The site on this FeoA family protein from Cyanophyceae posed a mixed chemical problem. Nonpolar side chains lay among acidic and basic ones on a surface of helix, strand and loop, so a binder had to cover hydrophobic atoms while accommodating charges of both signs.

The target sequence was: MLITAIEIRCGDRIVAFCNQKRQTCIVRKVMDSAPGTITLKVFTSGHFRESGSRVIRFRHDALVDVVG

The starting binder, a nanobody, was: AVQLQASGGGFVQPGGSLRLSCAASGFTFSDLAMGWFRQAPGKEREFVSYISLSGGFAYYADSVKGRFTISRDNSKNTVYLQMNSLRAEDTATYYCAKRQRGAGSLTSPAGYYWGQGTQVTVSS

This is the structural model for those sequences.
Amino acid sequence: MLITAIEIRCGDRIVAFCNQKRQTCIVRKVMDSAPGTITLKVFTSGHFRESGSRVIRFRHDALVDVVG
Amino acid sequence: AVQLQASGGGFVQPGGSLRLSCAASGFTFSDLAMGWFRQAPGKEREFVSYISLSGGFAYYADSVKGRFTISRDNSKNTVYLQMNSLRAEDTATYYCAKRQRGAGSLTSPAGYYWGQGTQVTVSS
């Protein structure tokens, strides 16, 4: 399901480019870090420890694929 | 059932201020973006503002930017619109709106559910 980035919640599973490939990521934190931008702290599939987290950014109105 | 009750409208002189409130119920308020739209007589409903789930990010139509401030209090299930420096063209019915997740454009009325509006009239 495509939703806008501003609608993403903690616990969402998104398909995004992170860790150098397009993959499923689990949203652990939603941060508002700059005007018009939503910053997400995510874990990639299979890497649920804090050391495996990544930061990705979207325009607030970008469409993001949420799978669960 | 979803209920959105906008209030705080009235008559005000140009340059004046009003604060609108919208009480929400029937859904998990903190899970959804909220917005304000307005409709002048004979015109289509137009986007005014939206606010993120936490209230940390807000976006405004160019016509109100710098004059209006959207905010929310998730502990009271309430969204607000502070309107300063009001002008005659701000005269409209104002609707608070609940975002329907995944409904496309954040500035389109079609992506929202909204309740009854409150009238704002700016006239000398």
């Amino acid at each position: 399901m495509l939703i806008t980035a501003i609608e993403i919640r903690c616990g969402d599973r998104i398909v995004a480019f992170c860790n150098q490939k397009r993959q499923t990521c689990i949203v652990r934190k939603v941060m508002d870090s700059a005007p018009g931008t939503i910053t997400l702290k995510v874990f990639t599939s299979g890497h649920f420890r804090e050391s495996g987290s990544r930061v990705i950014r979207f325009r607030h109105d970008a469409l993001v694929d949420v799978v669960g | 059932a979803v209920q959105l009750q906008a209030s705080g409208g009235g008559f005000v002189q140009p340059g004046g201020s009003l604060r609108l409130s919208c009480a929400a119920s029937g859904f998990t308020f903190s899970d959804l973006a909220m917005g304000w739209f307005r409709q002048a007589p004979g015109k289509e409903r137009e986007f005014v503002s939206y606010i993120s789930l936490s209230g940390g990010f807000a976006y405004y139509a160019d016509s109100v930017k710098g004059r209006f401030t959207i905010s929310r209090d998730n502990s009271k299930n309430t969204v607000y619109l502070q309107m300063n420096s009001l002008r005659a063209e701000d005269t409209a019915t104002y609707y608070c709106a609940k975002r329907q997740r995944g409904a496309g454009s954040l500035t389109s009325p079609a992506g929202y559910y909204w309740g009854q509006g409150t009238q704002v009239t700016v006239s000398s």

Residues were numbered sequentially along each chain, without an antibody scheme. All structures and effects on binding were computed rather than measured, and they may not hold in an experiment.

## Mutant 1: Y50L

Y50L, in CDR2, left computed binding about unchanged and was not kept. The tyrosine had rested against target I6 and H60 and hydrogen-bonded to H60. Leucine could not be placed reliably, but the result suggested that this hydrogen bond contributed little.

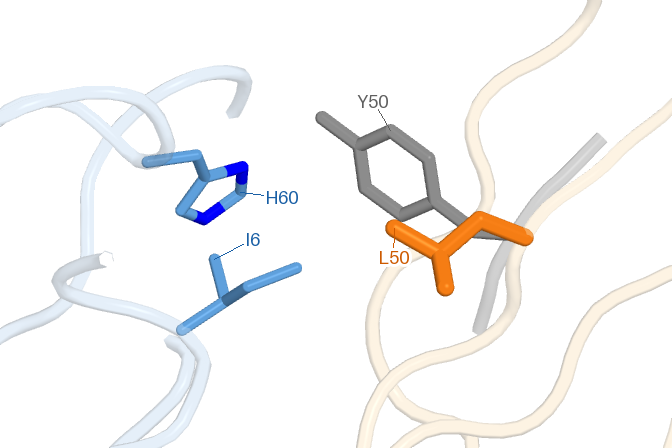
Y50L beside target I6 and H60, with the old side chain gray, the new one orange and target residues blue. Each close-up shows one of several predicted models, with close polar atoms joined by dashes; the discussion ignores those that don't recur across predictions.

## Mutant 2: R101Y

R101Y, in CDR3, was computed to be unfavorable. Although close to the positive target R9, the arginine had formed a salt bridge with target D12 and a hydrogen bond to the E7 backbone. Tyrosine's position was uncertain, but a neutral ring could not replace the salt bridge.

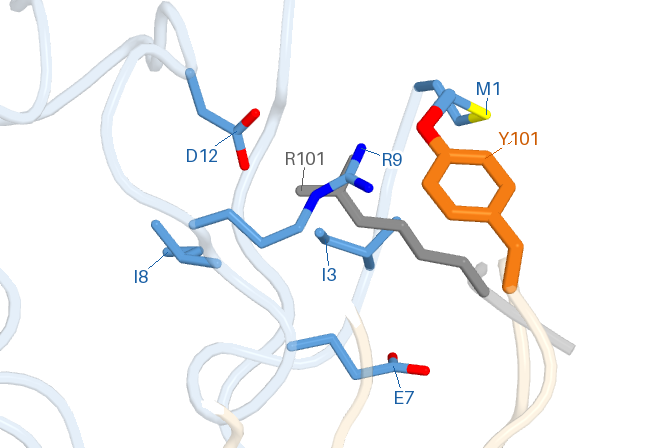
R101Y with target E7, R9 and D12.

## Mutant 3: F57K

With F57K, in CDR2, computed binding went down. The phenylalanine had lain against target I6, G36 and H60. The lysine had no dependable placement, though bringing a charge to this partly nonpolar patch was plausibly costly.

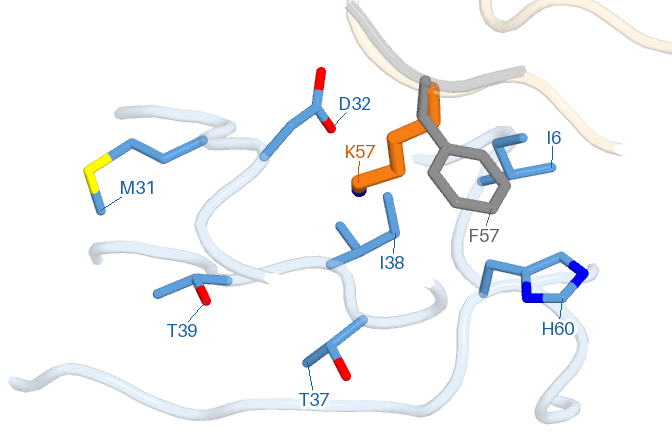
F57K laid onto the earlier design's pose, near target I6, D32, I38 and H60.

## Mutant 4: R99Y

Computed binding fell with R99Y, in CDR3. The arginine had packed against target E7 and formed a salt bridge with it. The new contacts were unresolved, leaving loss of the charge pair as the likeliest explanation.

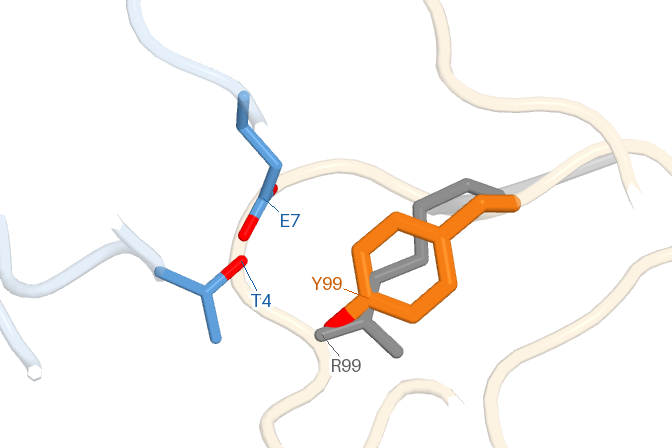
R99Y with target T4 and E7.

## Mutant 5: F57V

F57V was computed to be favorable and became the best design so far. Valine kept the contact with target H60 but exchanged I6 and G36 for D32 and I38. A compact nonpolar group apparently suited this patch where lysine had not, although the contacts did not explain its advantage over phenylalanine.

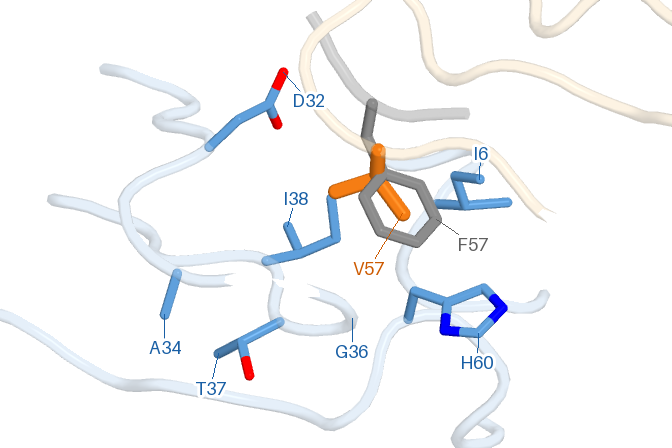
F57V among target I6, D32, G36, I38 and H60.

## Mutant 6: L53I

Adding L53I, in CDR2, to the F57V design lowered computed binding. Leucine had packed against target E7 and R9. Isoleucine, whose placement was uncertain, has the same size but branches nearer the backbone, so the penalty probably reflected shape.

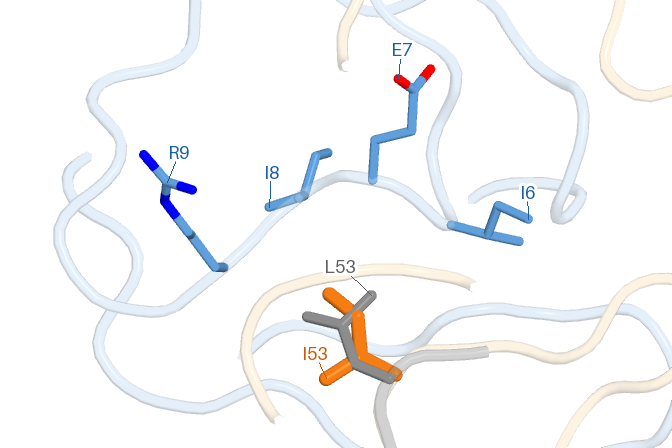
L53I beside target I6, E7, I8 and R9.

## Mutant 7: R99N

R99N was computed to be unfavorable. No reliable geometry emerged, but asparagine is short and neutral and could not reproduce the salt bridge to target E7. As with tyrosine, the ability to hydrogen-bond seemed insufficient.

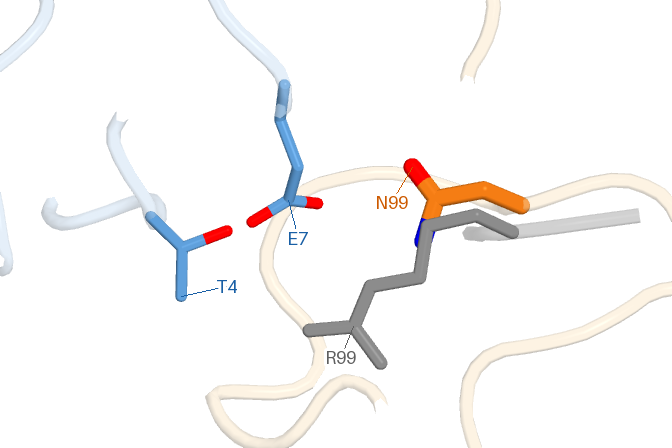
R99N with target T4 and E7.

## Mutant 8: L53R+R99Q

L53R+R99Q sent computed binding sharply down. Neither new side chain could be located with confidence. Glutamine removed the charge that had paired with target E7, while arginine replaced a leucine lying against target R9 and may have been repelled. The two effects could not be separated.

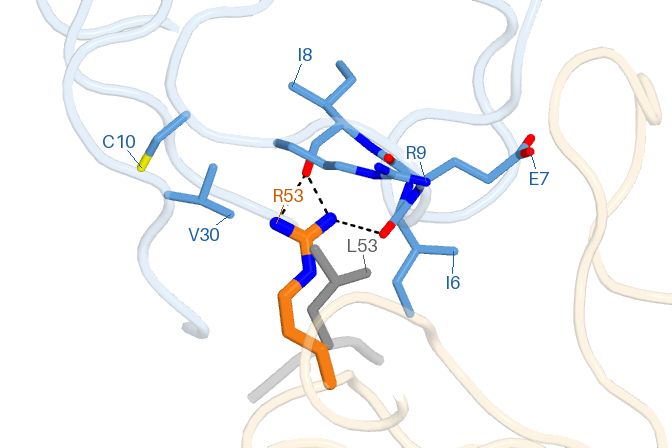
L53R with target E7, R9, C10 and V30.

## Mutant 9: S52A+L53V

The CDR2 pair S52A+L53V was computed to be strongly unfavorable. In the best design so far, S52 touched target I6 and hydrogen-bonded to D32, while L53 covered target E7 and R9. The mutant's arrangement was unclear, and the missing hydroxyl, the shorter side chain at 53, or both could have been responsible.

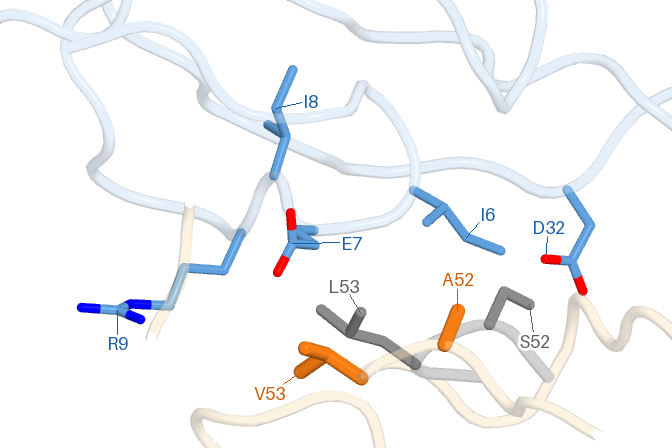
S52A+L53V near target I6, E7, R9 and D32.

## Mutant 10: S54K

Computed binding went up with S54K, in CDR2, which joined F57V in the best design so far. Serine had hydrogen-bonded to target D32. Lysine packed against D32, made a backbone hydrogen bond with it, and also hydrogen-bonded to the backbone of target V30. Nearby, binder S52 gained packing against D32, binder G55 gained a backbone hydrogen bond to it, and binder V57 met target G36. A long, positive side chain beside an acidic residue plausibly helped seat the whole loop.

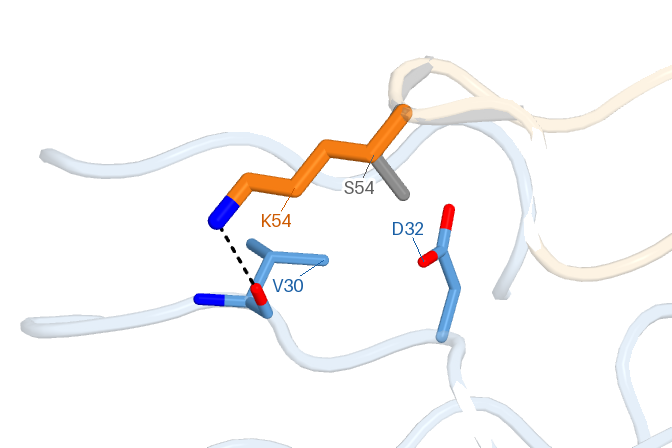
S54K with target V30 and D32.

## Mutant 11: R101W

R101W caused a large drop in computed binding. Arginine had still held target D12 and the E7 backbone while lying against R9. Tryptophan was not reliably positioned, but it offered bulk without charge, a probable mismatch for these polar partners.

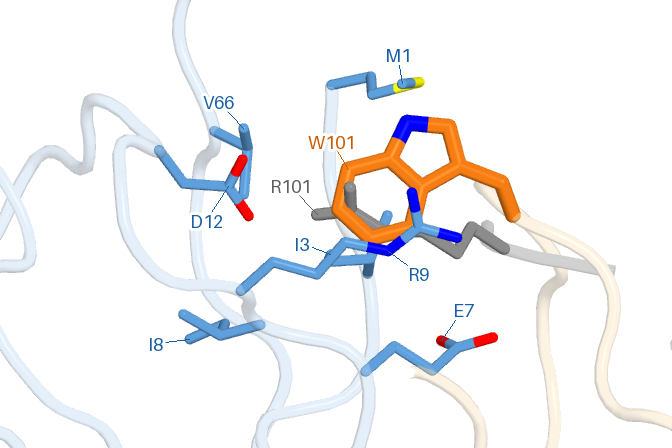
R101W among target I3, E7, R9 and D12.

## Mutant 12: R101K

R101K was computed to be strongly unfavorable. Lysine's contacts were uncertain, but it retained the positive charge, so charge alone appeared inadequate. Arginine's longer reach and several hydrogen-bond donors probably let it engage target D12 and the E7 backbone together.

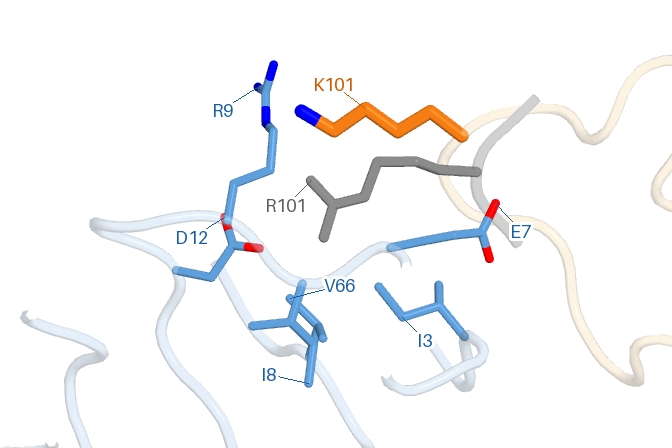
R101K with target E7, R9, D12 and V66.

## Mutant 13: L32Y

With L32Y, in the binder's CDR1, computed binding fell steeply. The leucine had only grazed target R9, and the tyrosine could not be placed with confidence. So marginal a contact did not explain the size of the loss.

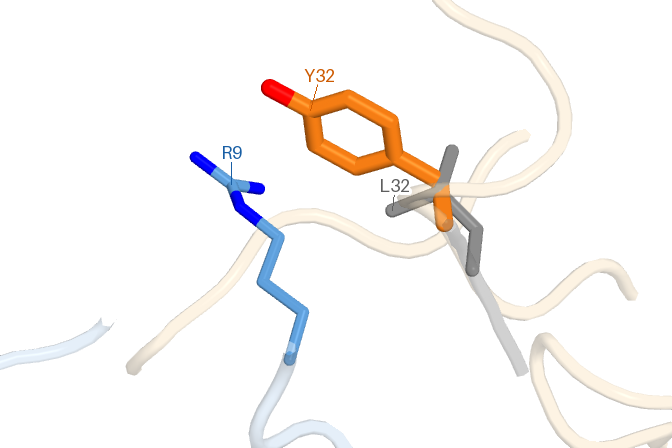
Binder L32Y beside target R9.

## Mutant 14: A33V+V57F

A33V+V57F raised computed binding and, with S54K retained, became the best design so far. In CDR1, alanine had made no steady target contact, whereas valine reached I6. The restored phenylalanine also lay on target I6 and kept H60, giving up the contacts of V57 with target D32 and G36.

Elsewhere, binder L53 gained a backbone hydrogen bond to target D32 as binder G55 lost one, binder R101 touched target I3, and binder Y50 lost its hold on target H60. Fuller enclosure of I6 may have outweighed the losses, but neither mutation could be credited alone.

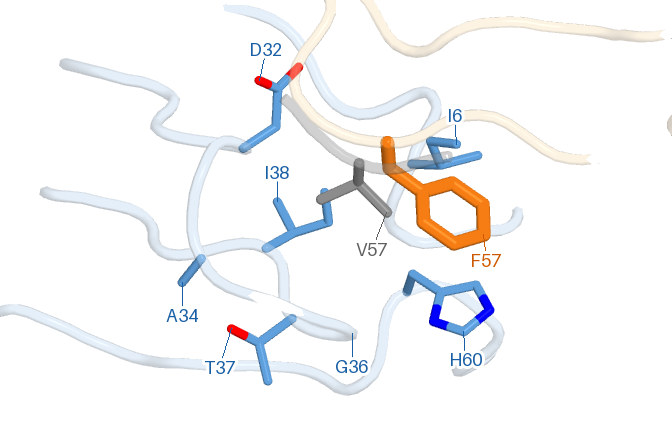
V57F among target I6, D32, G36 and H60.

## Mutant 15: L32Y

L32Y, now made in the design carrying V33, K54 and F57, was computed to be favorable and was kept. Like leucine, tyrosine only brushed target R9, and the differences lay elsewhere. Binder Y50 regained its packing and hydrogen bond with target H60, and binder F57 formed a backbone-to-backbone hydrogen bond with target D32. Binder L53 lost its bond to D32, and binder L106 lost contact with target E7.

The effect was probably indirect. Its reversal from mutant 13 suggested a dependence on binder position 33, 57 or both.

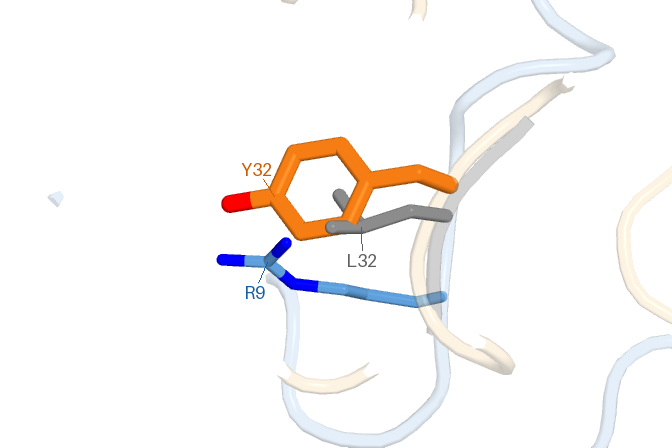
Binder L32Y beside target R9.

## Mutant 16: S52Y+R101Y

Computed binding went far down with S52Y+R101Y. Serine had fitted against target I6 and D32, hydrogen-bonding to the latter, and arginine had bridged to target D12. Neither tyrosine had a trustworthy placement. R101Y had already been unfavorable alone in the starting design, and a ring at 52 may have added crowding, although its share was not isolated.

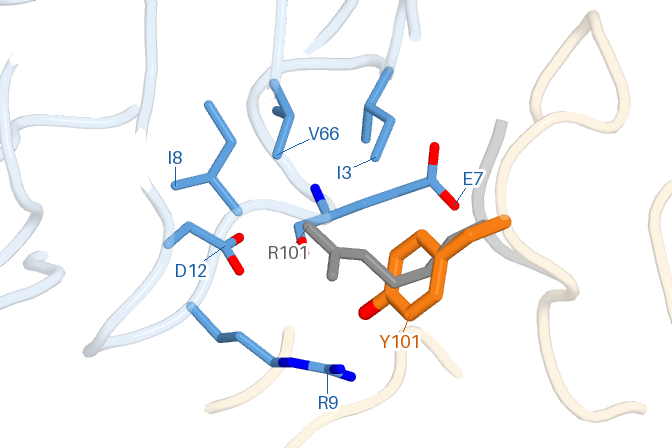
R101Y laid onto the earlier design's pose, near target E7, R9 and D12.

## What the predictions favored

The best design overall was mutant 15, which differed from the start by L32Y+A33V+S54K. Its computed binding was far better than that of the start, and its interface was modelled with moderate confidence.

Its sequence was: AVQLQASGGGFVQPGGSLRLSCAASGFTFSDYVMGWFRQAPGKEREFVSYISLKGGFAYYADSVKGRFTISRDNSKNTVYLQMNSLRAEDTATYYCAKRQRGAGSLTSPAGYYWGQGTQVTVSS

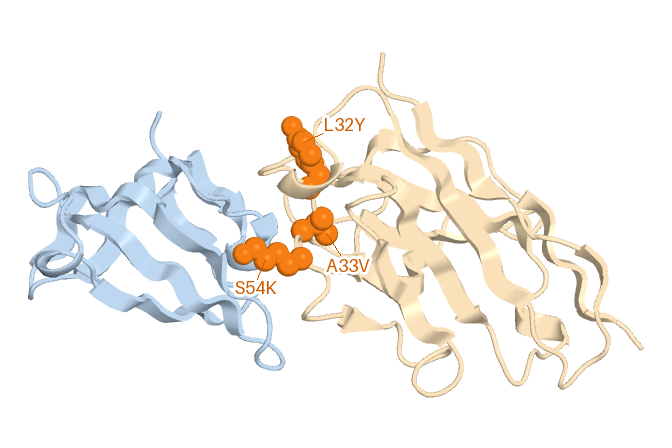
The final complex, with the target pale blue, the binder pale orange and the side chains that differ from the start as orange spheres.

The predictions favored two arginines in CDR3, with R99 paired to target E7 and R101 to target D12 and the E7 backbone. They also favored nonpolar cover for target I6, supplied by binder V33, Y50, F57 and L106. Position 50 tolerated leucine, and position 57 accepted valine or phenylalanine depending on context.

In CDR2, the preferred arrangement combined a small hydrogen-bonding S52 at target D32, a leucine at 53 against target R9, and a long, positive K54 reaching target D32 and the V30 backbone. Tyrosine at binder position 32 helped only in the design carrying V33 and F57. The changes to avoid, on these predictions, were replacing either arginine (even R101 with lysine), placing lysine at 57, branching near the backbone at 53 and, on the weaker evidence of paired mutations, altering S52.